Interviewer: The binder here covers a patch of helix and loop on a phage tail assembly protein from Acinetobacter, possibly just one domain of it. The sequences are these.
Target: MTQKLPEYISEVAEGYKITLAKPLDIDGAKVSEIVMREPTVQDLLAAEMQAKGMGSAMQEVTMFANLCNISPEQVKTMTVRNYGRVQETFKLFTD
Starting binder, 63 residues: QRRRRRFKNRRERREELERLKRRLAESGGERSDFLRNVAKLIEKQGAIDDEVIQALVRLYEQQ

In silico complex, binder last:
């Protein structure tokens, strides 16, 4: 037993499901759960290209947006608590 | 082309990845955490090619 998940993260077939502390508005719907899919090398390259010259913070936001299939603008509206959950989820793929 | 072609072989690319990992390990803060995790992901997936390493270098330089 090597994996201990926070209570707001559960494993699903495509990656990890994240329970948000506060609902996020996605295209007019209030969403309390999002799914982060497993990152690929192509995801890294795409995020770097999309946010080129915009600074490292926007590259991180763009990476998470692509993995969760939402927009960078939607990621930027997250509370700090919600964003922290996204960061912790990304870290799990590097284990 | 717009890309720099700095690395000629896999050994040079791995050496650069190791240098970046050391610099990132010495860094603090949330942005350094993201790049440390990106470097770990690249290494875990064995995706040590020229374009990937150059992208990581650019990300590091924009911190």
């Amino acid at each position: 037993m090597t994996q201990k998940l926070p209570e707001y993260i559960s494993e699903v077939a495509e990656g990890y499901k994240i329970t948000l502390a506060k609902p996020l508005d996605i295209d007019g719907a209030k969403v309390s759960e999002i799914v982060m899919r497993e990152p690929t090398v192509q995801d890294l390259l795409a995020a770097e290209m999309q946010a080129k010259g915009m600074g490292s913070a926007m590259q991180e936001v763009t990476m998470f947006a692509n993995l969760c299939n939402i927009s960078p603008e939607q990621v930027k509206t997250m509370t700090v608590r919600n964003y922290g959950r996204v960061q912790e989820t990304f870290k799990l793929f590097t284990d | 082309q717009r890309r720099r072609r700095r690395f000629k072989n896999r050994r040079e690319r791995r050496e650069e990845l190791e240098r970046l990992k050391r610099r990132l390990a010495e860094s603090g803060g949330e942005r350094s955490d993201f790049l440390r995790n990106v470097a770990k992901l690249i290494e875990k997936q064995g995706a040590i090619d020229d374009e990937v390493i150059q992208a990581l270098v650019r990300l590091y330089e924009q911190q």
What does that patch offer a binder?

Designer: A greasy centre with charge around it. The target's Val41, Leu44, Leu45, Met63, Phe64, Phe90 and Phe93 supply the nonpolar surface. Glu38, Glu48 and Glu60 add negative charge, Lys52 and Lys91 positive. The binder lays its helices 2 and 3 across this. Every structure and ranking we discuss is a computed estimate of interface quality, and no experiment stands behind any of them.

Interviewer: Take F34I/V38P first, both in the binder's helix 2. How does that variant fare against the starting design?

Designer: Predicted affinity is much lower, so the starting design remains the current lead. There, Phe34 lies against the target's Glu60, Met63, Phe64 and Phe90, while Val38 touches Leu44 and Phe90. The model finds no reliable placement for the variant, so its new contacts can't be read. Proline tends to break helices, which is a likely reason, though the pair doesn't show how much the loss of Phe34's ring matters.

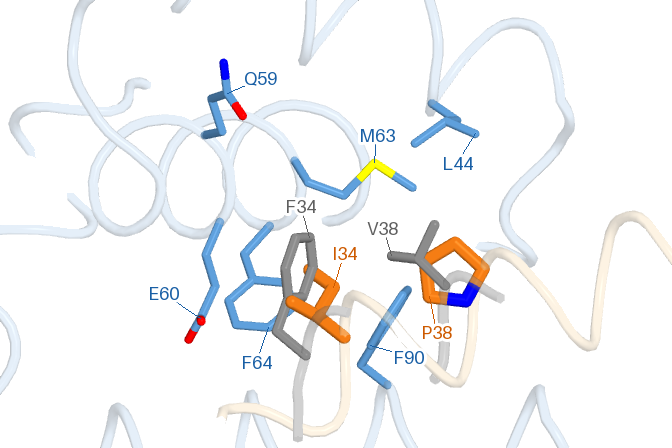
F34I/V38P laid onto the earlier pose, with old side chains gray, new ones orange and target residues, including Leu44, Met63, Phe64 and Phe90, in blue. Each close-up shows one of several predicted models, with close polar atoms joined by dashes; a bond that most other predictions lack is treated as absent in the text.

Interviewer: Next is L41I/A55K, one substitution in helix 2 and one in helix 3.

Designer: This one has lower predicted affinity, and the lead doesn't change. Leu41 rests on the target's Pro39, and Ala55 sits against Glu48. No trustworthy pose emerges for the variant. Lysine's charge ought to suit Glu48, so charge doesn't explain the drop; the extra bulk in place of a small alanine may.

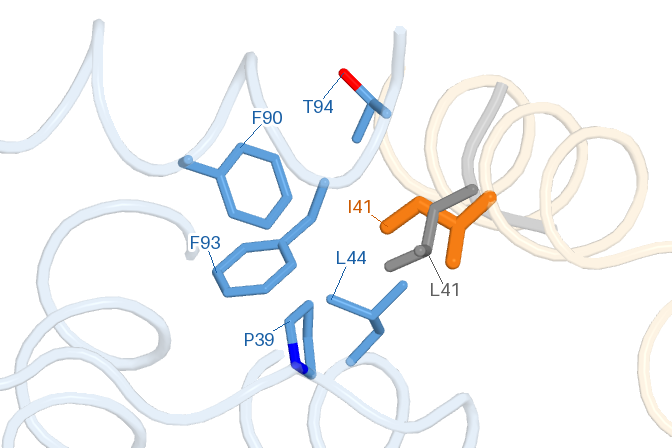
The L41I substitution near target residues Pro39, Phe90 and Phe93.

Interviewer: What about K40T/Q45E/A47E? That changes two helix 2 residues and one in the loop after it.

Designer: Much lower predicted affinity, and the starting design still leads. In it, Lys40 packs against the target's Thr94, the Gln45 side chain hydrogen-bonds to the backbone of Pro39, and Ala47 touches Val41. The variant has no dependable pose. One plausible problem is Glu47, which puts a charge where a small nonpolar residue meets nonpolar Val41, but three substitutions at once can't be untangled.

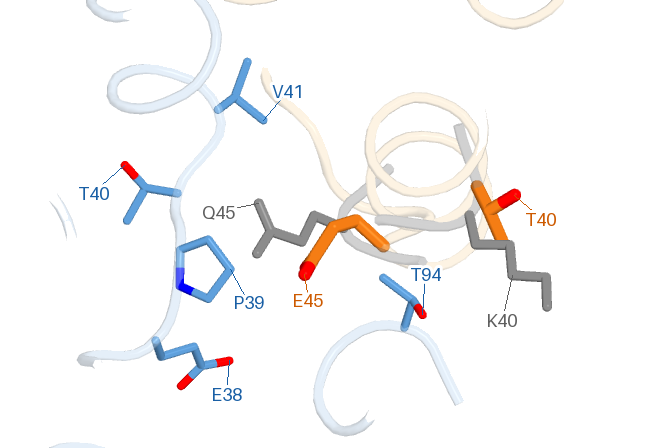
Q45E and K40T near target residues Glu38, Pro39 and Thr94.

Interviewer: K40R/K44Y also works on helix 2. Where does it land?

Designer: Far below the lead in predicted affinity, so it isn't carried forward. Lys40 again starts out against Thr94. Lys44 matters in another way: its side chain hydrogen-bonds to the backbone of the target's Phe93 and Asp95. The variant's own contacts are unresolved. Arginine at least keeps the positive charge at 40, whereas tyrosine gives it up at 44, so the second change is the likelier culprit.

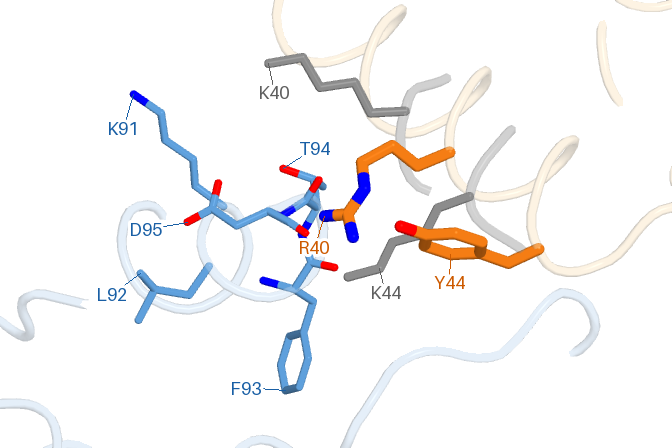
K44Y and K40R laid onto the earlier pose, near target residues Phe93, Thr94 and Asp95.

Interviewer: Now helix 3, with E51N/A55P.

Designer: Predicted affinity falls a long way, and the lead stands. Glu51 lies along the target's Leu45, and Ala55 along Glu48. The model can't place the variant with confidence. Proline within a helix is again a probable cause, and the effect of Asn51 stays hidden behind it.

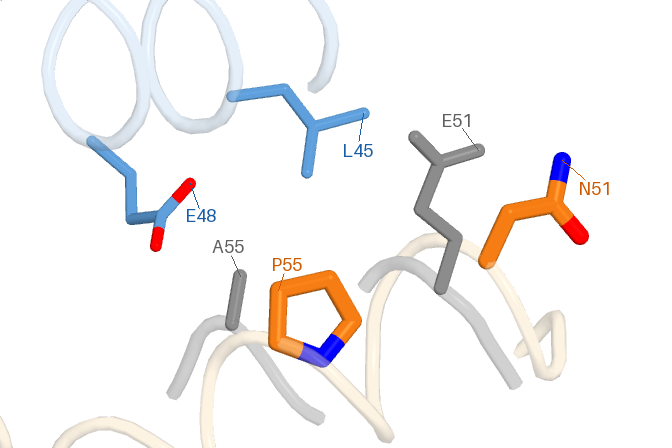
A55P and E51N beside target residues Leu45 and Glu48.

Interviewer: E51Q/Q62R stays on helix 3. Does it change the picture?

Designer: It ranks lower in predicted affinity, though not drastically, and the starting design is kept. This time the contacts are readable. Arg62 trades a hydrogen bond to the target's Gln59 for a salt bridge with Glu48, and it also lies against Lys52. Meanwhile Gln51 only grazes Leu45, and the binder's Val52 loses its contact there. The new salt bridge may not pay for the weakened packing on Leu45 and a positive charge placed near Lys52.

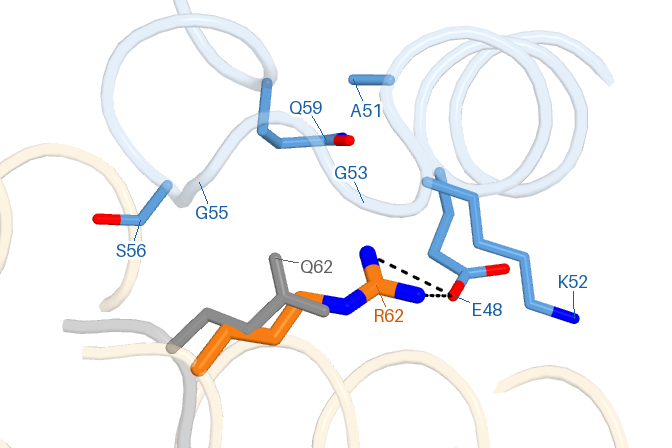
The Q62R substitution near target residues Glu48, Lys52 and Gln59.

Interviewer: And L41K/Q63M, which returns to position 41 and adds a change near the binder's end?

Designer: Predicted affinity is much lower; the lead is unchanged. Leu41 sits on the target's Pro39, while Gln63 makes only slight contact with Ser56. The variant's pose is too uncertain to interpret. Putting a charged lysine in a nonpolar leucine's place is the more likely fault, given how little Gln63 does.

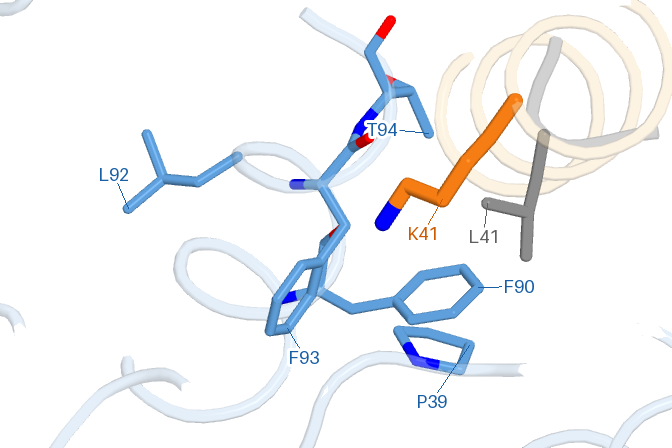
L41K laid onto the earlier pose, near target residues Pro39, Phe90 and Phe93.

Interviewer: F34W/L41I keeps an aromatic residue at 34. How does it compare?

Designer: Poorly: the predicted affinity is much lower, and the starting design still leads. Phe34 is the residue set among the target's Glu60, Met63, Phe64 and Phe90. Since tryptophan is aromatic too, a ring alone doesn't seem to be enough, and its larger size may be the trouble. L41I also sits in an earlier variant that ranks lower, so it may share the blame. No firm pose is available to check.

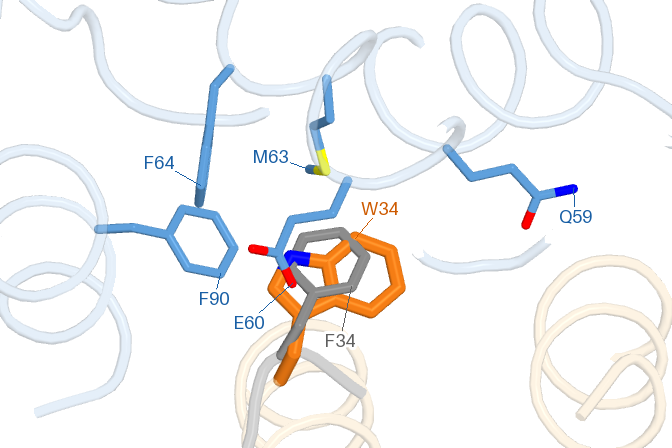
The F34W substitution among target residues Glu60, Met63, Phe64 and Phe90.

Interviewer: G29S/N37A pairs a loop residue with one in helix 2. What happens there?

Designer: Predicted affinity is higher, and this variant becomes the current lead. Residue 29 has no steady contact with the target before or after. Asn37 touches the target's Phe90, Lys91 and Thr94; Ala37 keeps only Phe90. Around it, the binder's Asp33 gains a salt bridge with Lys91, and Leu41 now reaches Phe90 and Phe93. A small nonpolar residue probably suits Phe90 better than a polar one, though the two substitutions aren't tested apart.

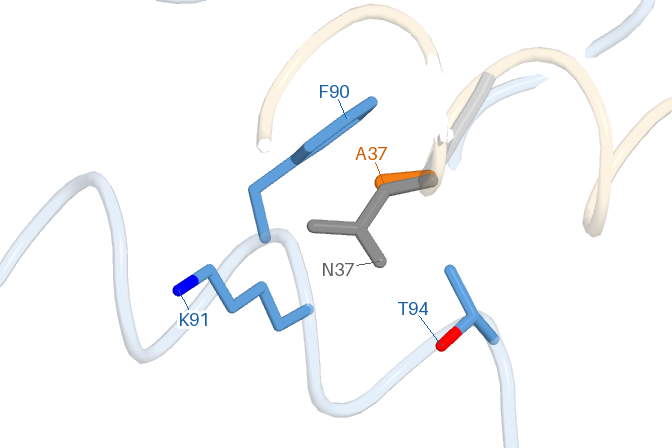
The N37A substitution near target residues Phe90, Lys91 and Thr94.

Interviewer: Building on that lead, R31Q/K44M/E51S changes three positions.

Designer: The prediction is much lower affinity, so the lead with Ser29 and Ala37 stays. In that lead Arg31 barely meets the target's Ser56, Lys44 holds the backbone of Phe93 and Asp95, and Glu51 packs on Leu45. The variant has no reliable pose. Methionine is about as long as lysine but can't donate a hydrogen bond from its side chain, which fits the poor showing of tyrosine at 44, although neither is tried alone.

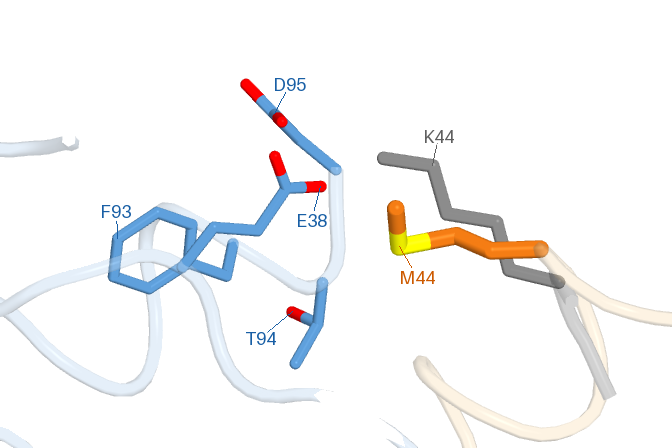
K44M laid onto the earlier pose, near target residues Phe93, Thr94 and Asp95.

Interviewer: D33G/V52T touches the residue that has just picked up a salt bridge.

Designer: It costs a great deal of predicted affinity, and the lead is retained. Asp33 pairs with the target's Lys91, and Val52 packs on Leu45. Glycine has no side chain to make that pair, and threonine brings polarity to a nonpolar contact. Either could contribute; the unsettled pose doesn't say which.

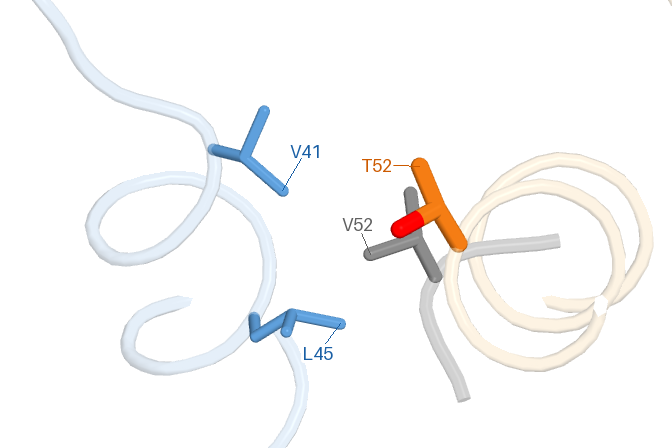
The V52T substitution beside target residues Val41 and Leu45.

Interviewer: Q45E/Q62A removes two glutamines. What does the model say?

Designer: Predicted affinity is essentially unchanged, so the lead isn't replaced. Gln45 gives up its hydrogen bond to the backbone of Pro39, and Glu45 ends up close to the target's Glu38, like charge near like. Gln62 loses its hydrogen bond to Gln59, leaving Ala62 in light contact with Gly55, Ser56 and Gln59. Perhaps neither glutamine's bond counts for much, or a gain at one site hides a loss at the other.

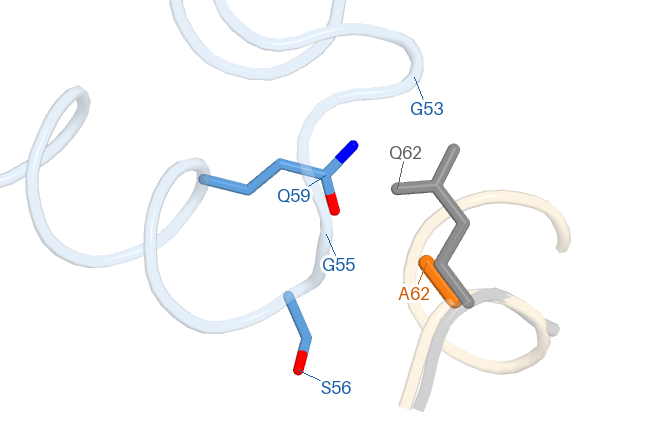
The Q62A substitution near target residues Gly55, Ser56 and Gln59.

Interviewer: L41F/E51R/V52I has larger side chains at all three positions.

Designer: Much lower predicted affinity again, with no change of lead. Leu41 now touches the target's Pro39, Phe90, Phe93 and Thr94, while Glu51 and Val52 both rest on Leu45. The variant can't be placed confidently. Added bulk in an already occupied space is a reasonable suspicion, but it can't be pinned to one residue.

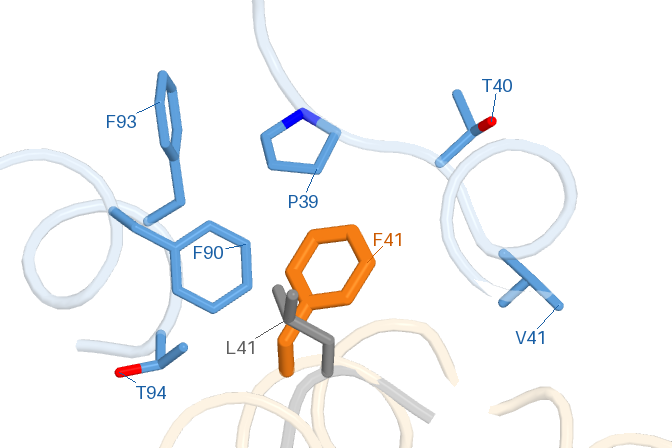
The L41F substitution near target residues Pro39, Phe90, Phe93 and Thr94.

Interviewer: D33Q/L59Q puts glutamine at two contact positions.

Designer: Predicted affinity drops sharply, and the lead holds. Asp33 has its salt bridge with the target's Lys91, and Leu59 packs on Glu48 and Gln59. Glutamine is neutral, so it can't replace that charge pair, and it is more polar than leucine at 59. Which loss weighs more is open, as the pose is unclear.

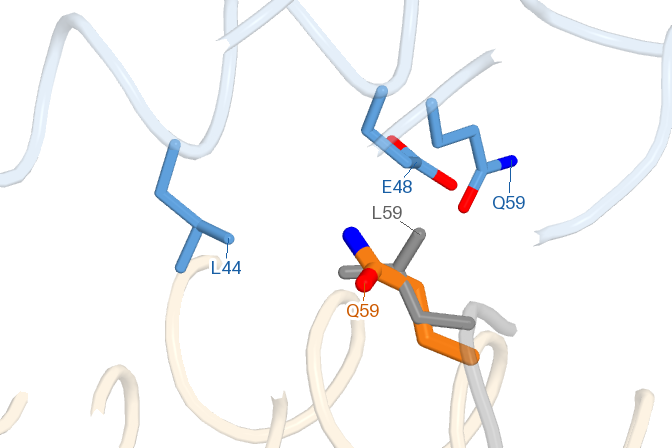
The L59Q substitution near target residues Leu44, Glu48 and Gln59.

Interviewer: Position 59 comes up again in L59M/Q62A.

Designer: Here the predicted affinity is higher, and the variant takes over as the current lead. Met59 keeps the target's Glu48 and Gln59 and adds Leu44. Ala62 gives up the hydrogen bond to Gln59 and packs on Gly55 instead. Methionine's long, nonpolar side chain probably helps by reaching Leu44. Q62A also appears in the variant that ranks level, which points towards Met59 without proving it.

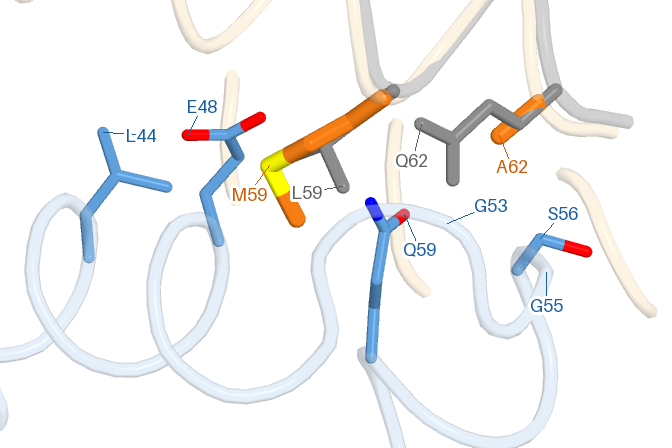
L59M and Q62A near target residues Leu44, Glu48, Gly55 and Gln59.

Interviewer: On top of that, Q45K/D49E/Q63L. What do these do?

Designer: They give higher predicted affinity, and the variant is the new current lead. Lys45 keeps the hydrogen bond to the backbone of the target's Pro39 and adds a salt bridge with Glu38. Residue 49 has no steady target contact either way, and Leu63 touches Ser56 less than Gln63 does. Met59 also loses Leu44. Opposite charges at Lys45 and Glu38 are the most plausible source of the gain.

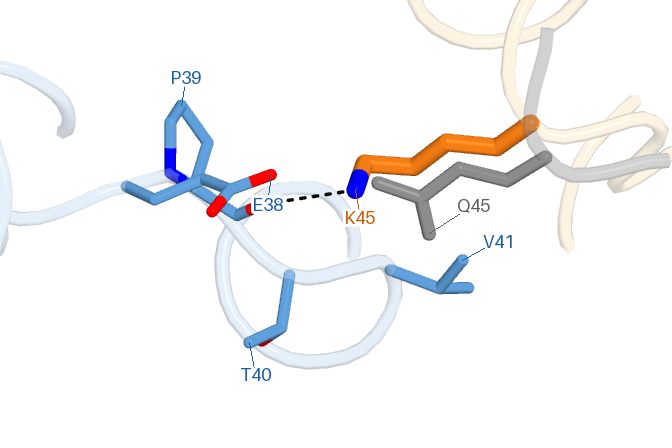
The Q45K substitution near target residues Glu38 and Pro39.

Interviewer: L20G/R31Q includes a helix 1 residue that faces away from the target's contacts.

Designer: Even so, predicted affinity is much lower, and the lead stays put. Leu20 has no steady target contact, and neither does Arg31 in this lead. Gln31 actually gains a hydrogen bond to the target's Ser56. The interface contacts therefore don't explain the fall. Glycine loosens helices, so the binder's own fold may suffer.

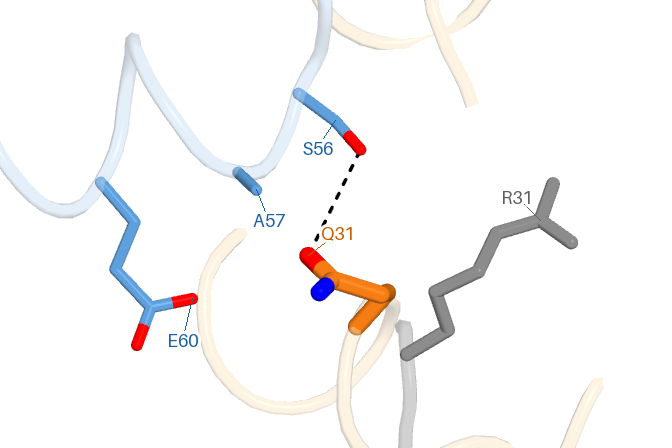
The R31Q substitution near target residues Ser56 and Glu60.

Interviewer: And K45R/E51D/L63F, which keeps the charge at both 45 and 51?

Designer: Its predicted affinity is much lower, so the lead is kept. Arg45 holds the salt bridge with the target's Glu38 but loses the hydrogen bond to the backbone of Pro39. Asp51, a shorter acid, scarcely reaches Leu45. Phe63 gains packing on Ser56. Those losses point the right way, yet they look small beside so large a drop.

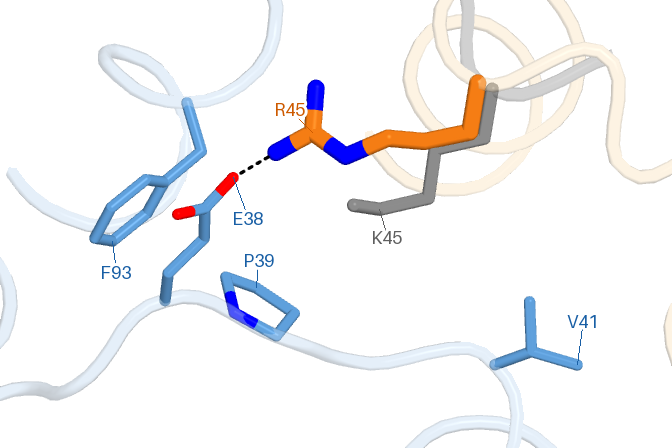
The K45R substitution near target residues Glu38 and Pro39.

Interviewer: Which design stands at the end?

Designer: The one that adds Q45K/D49E/Q63L to the two earlier gains. It carries Ser29, Ala37, Lys45, Glu49, Met59, Ala62 and Leu63, and its predicted affinity is much higher than the starting design's.
Final binder: QRRRRRFKNRRERREELERLKRRLAESGSERSDFLRAVAKLIEKKGAIEDEVIQALVRMYEAL

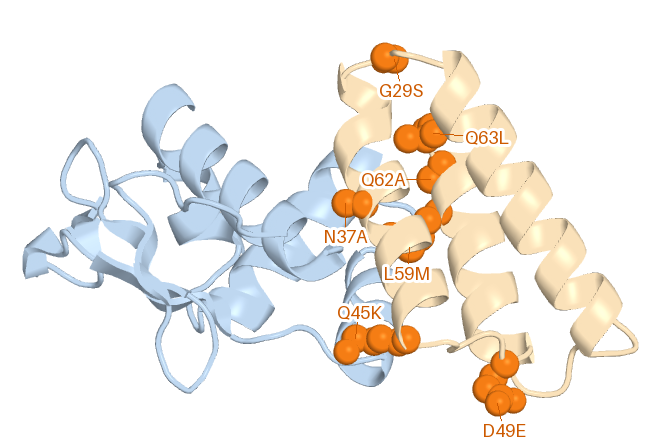
The whole final complex, target pale blue and binder pale orange, with the side chains that differ from the start as orange spheres.

Interviewer: So what does this target want from a binder?

Designer: The predictions favor a nonpolar core on helix 2. Phe34 belongs among the target's Met63, Phe64 and Phe90, and both isoleucine and tryptophan there come with large drops. Leu41 serves Pro39 and Phe93; isoleucine, lysine and phenylalanine all appear in variants that rank lower. A small Ala37 seems to suit Phe90.

Around that core, charge has to match. Asp33 answers Lys91, and neither glycine nor glutamine can. Lys44 reaches the backbone of Phe93 and Asp95, which tyrosine and methionine don't seem to replace. Lys45 pairs with Glu38 and looks better than glutamine; glutamate and arginine there bring no gain.

On helix 3, the predictions favor a long, nonpolar Met59 by Glu48 and Gln59, Val52 against Leu45, and a small Ala55 near Glu48. Glu51 is best left alone, since every variant that changes it ranks lower. What to avoid is proline in the contact helices, bulk at tight positions, and glycine in the binder's supporting helix. Most of these substitutions are tried in company, so each lesson is a lean, not a proof.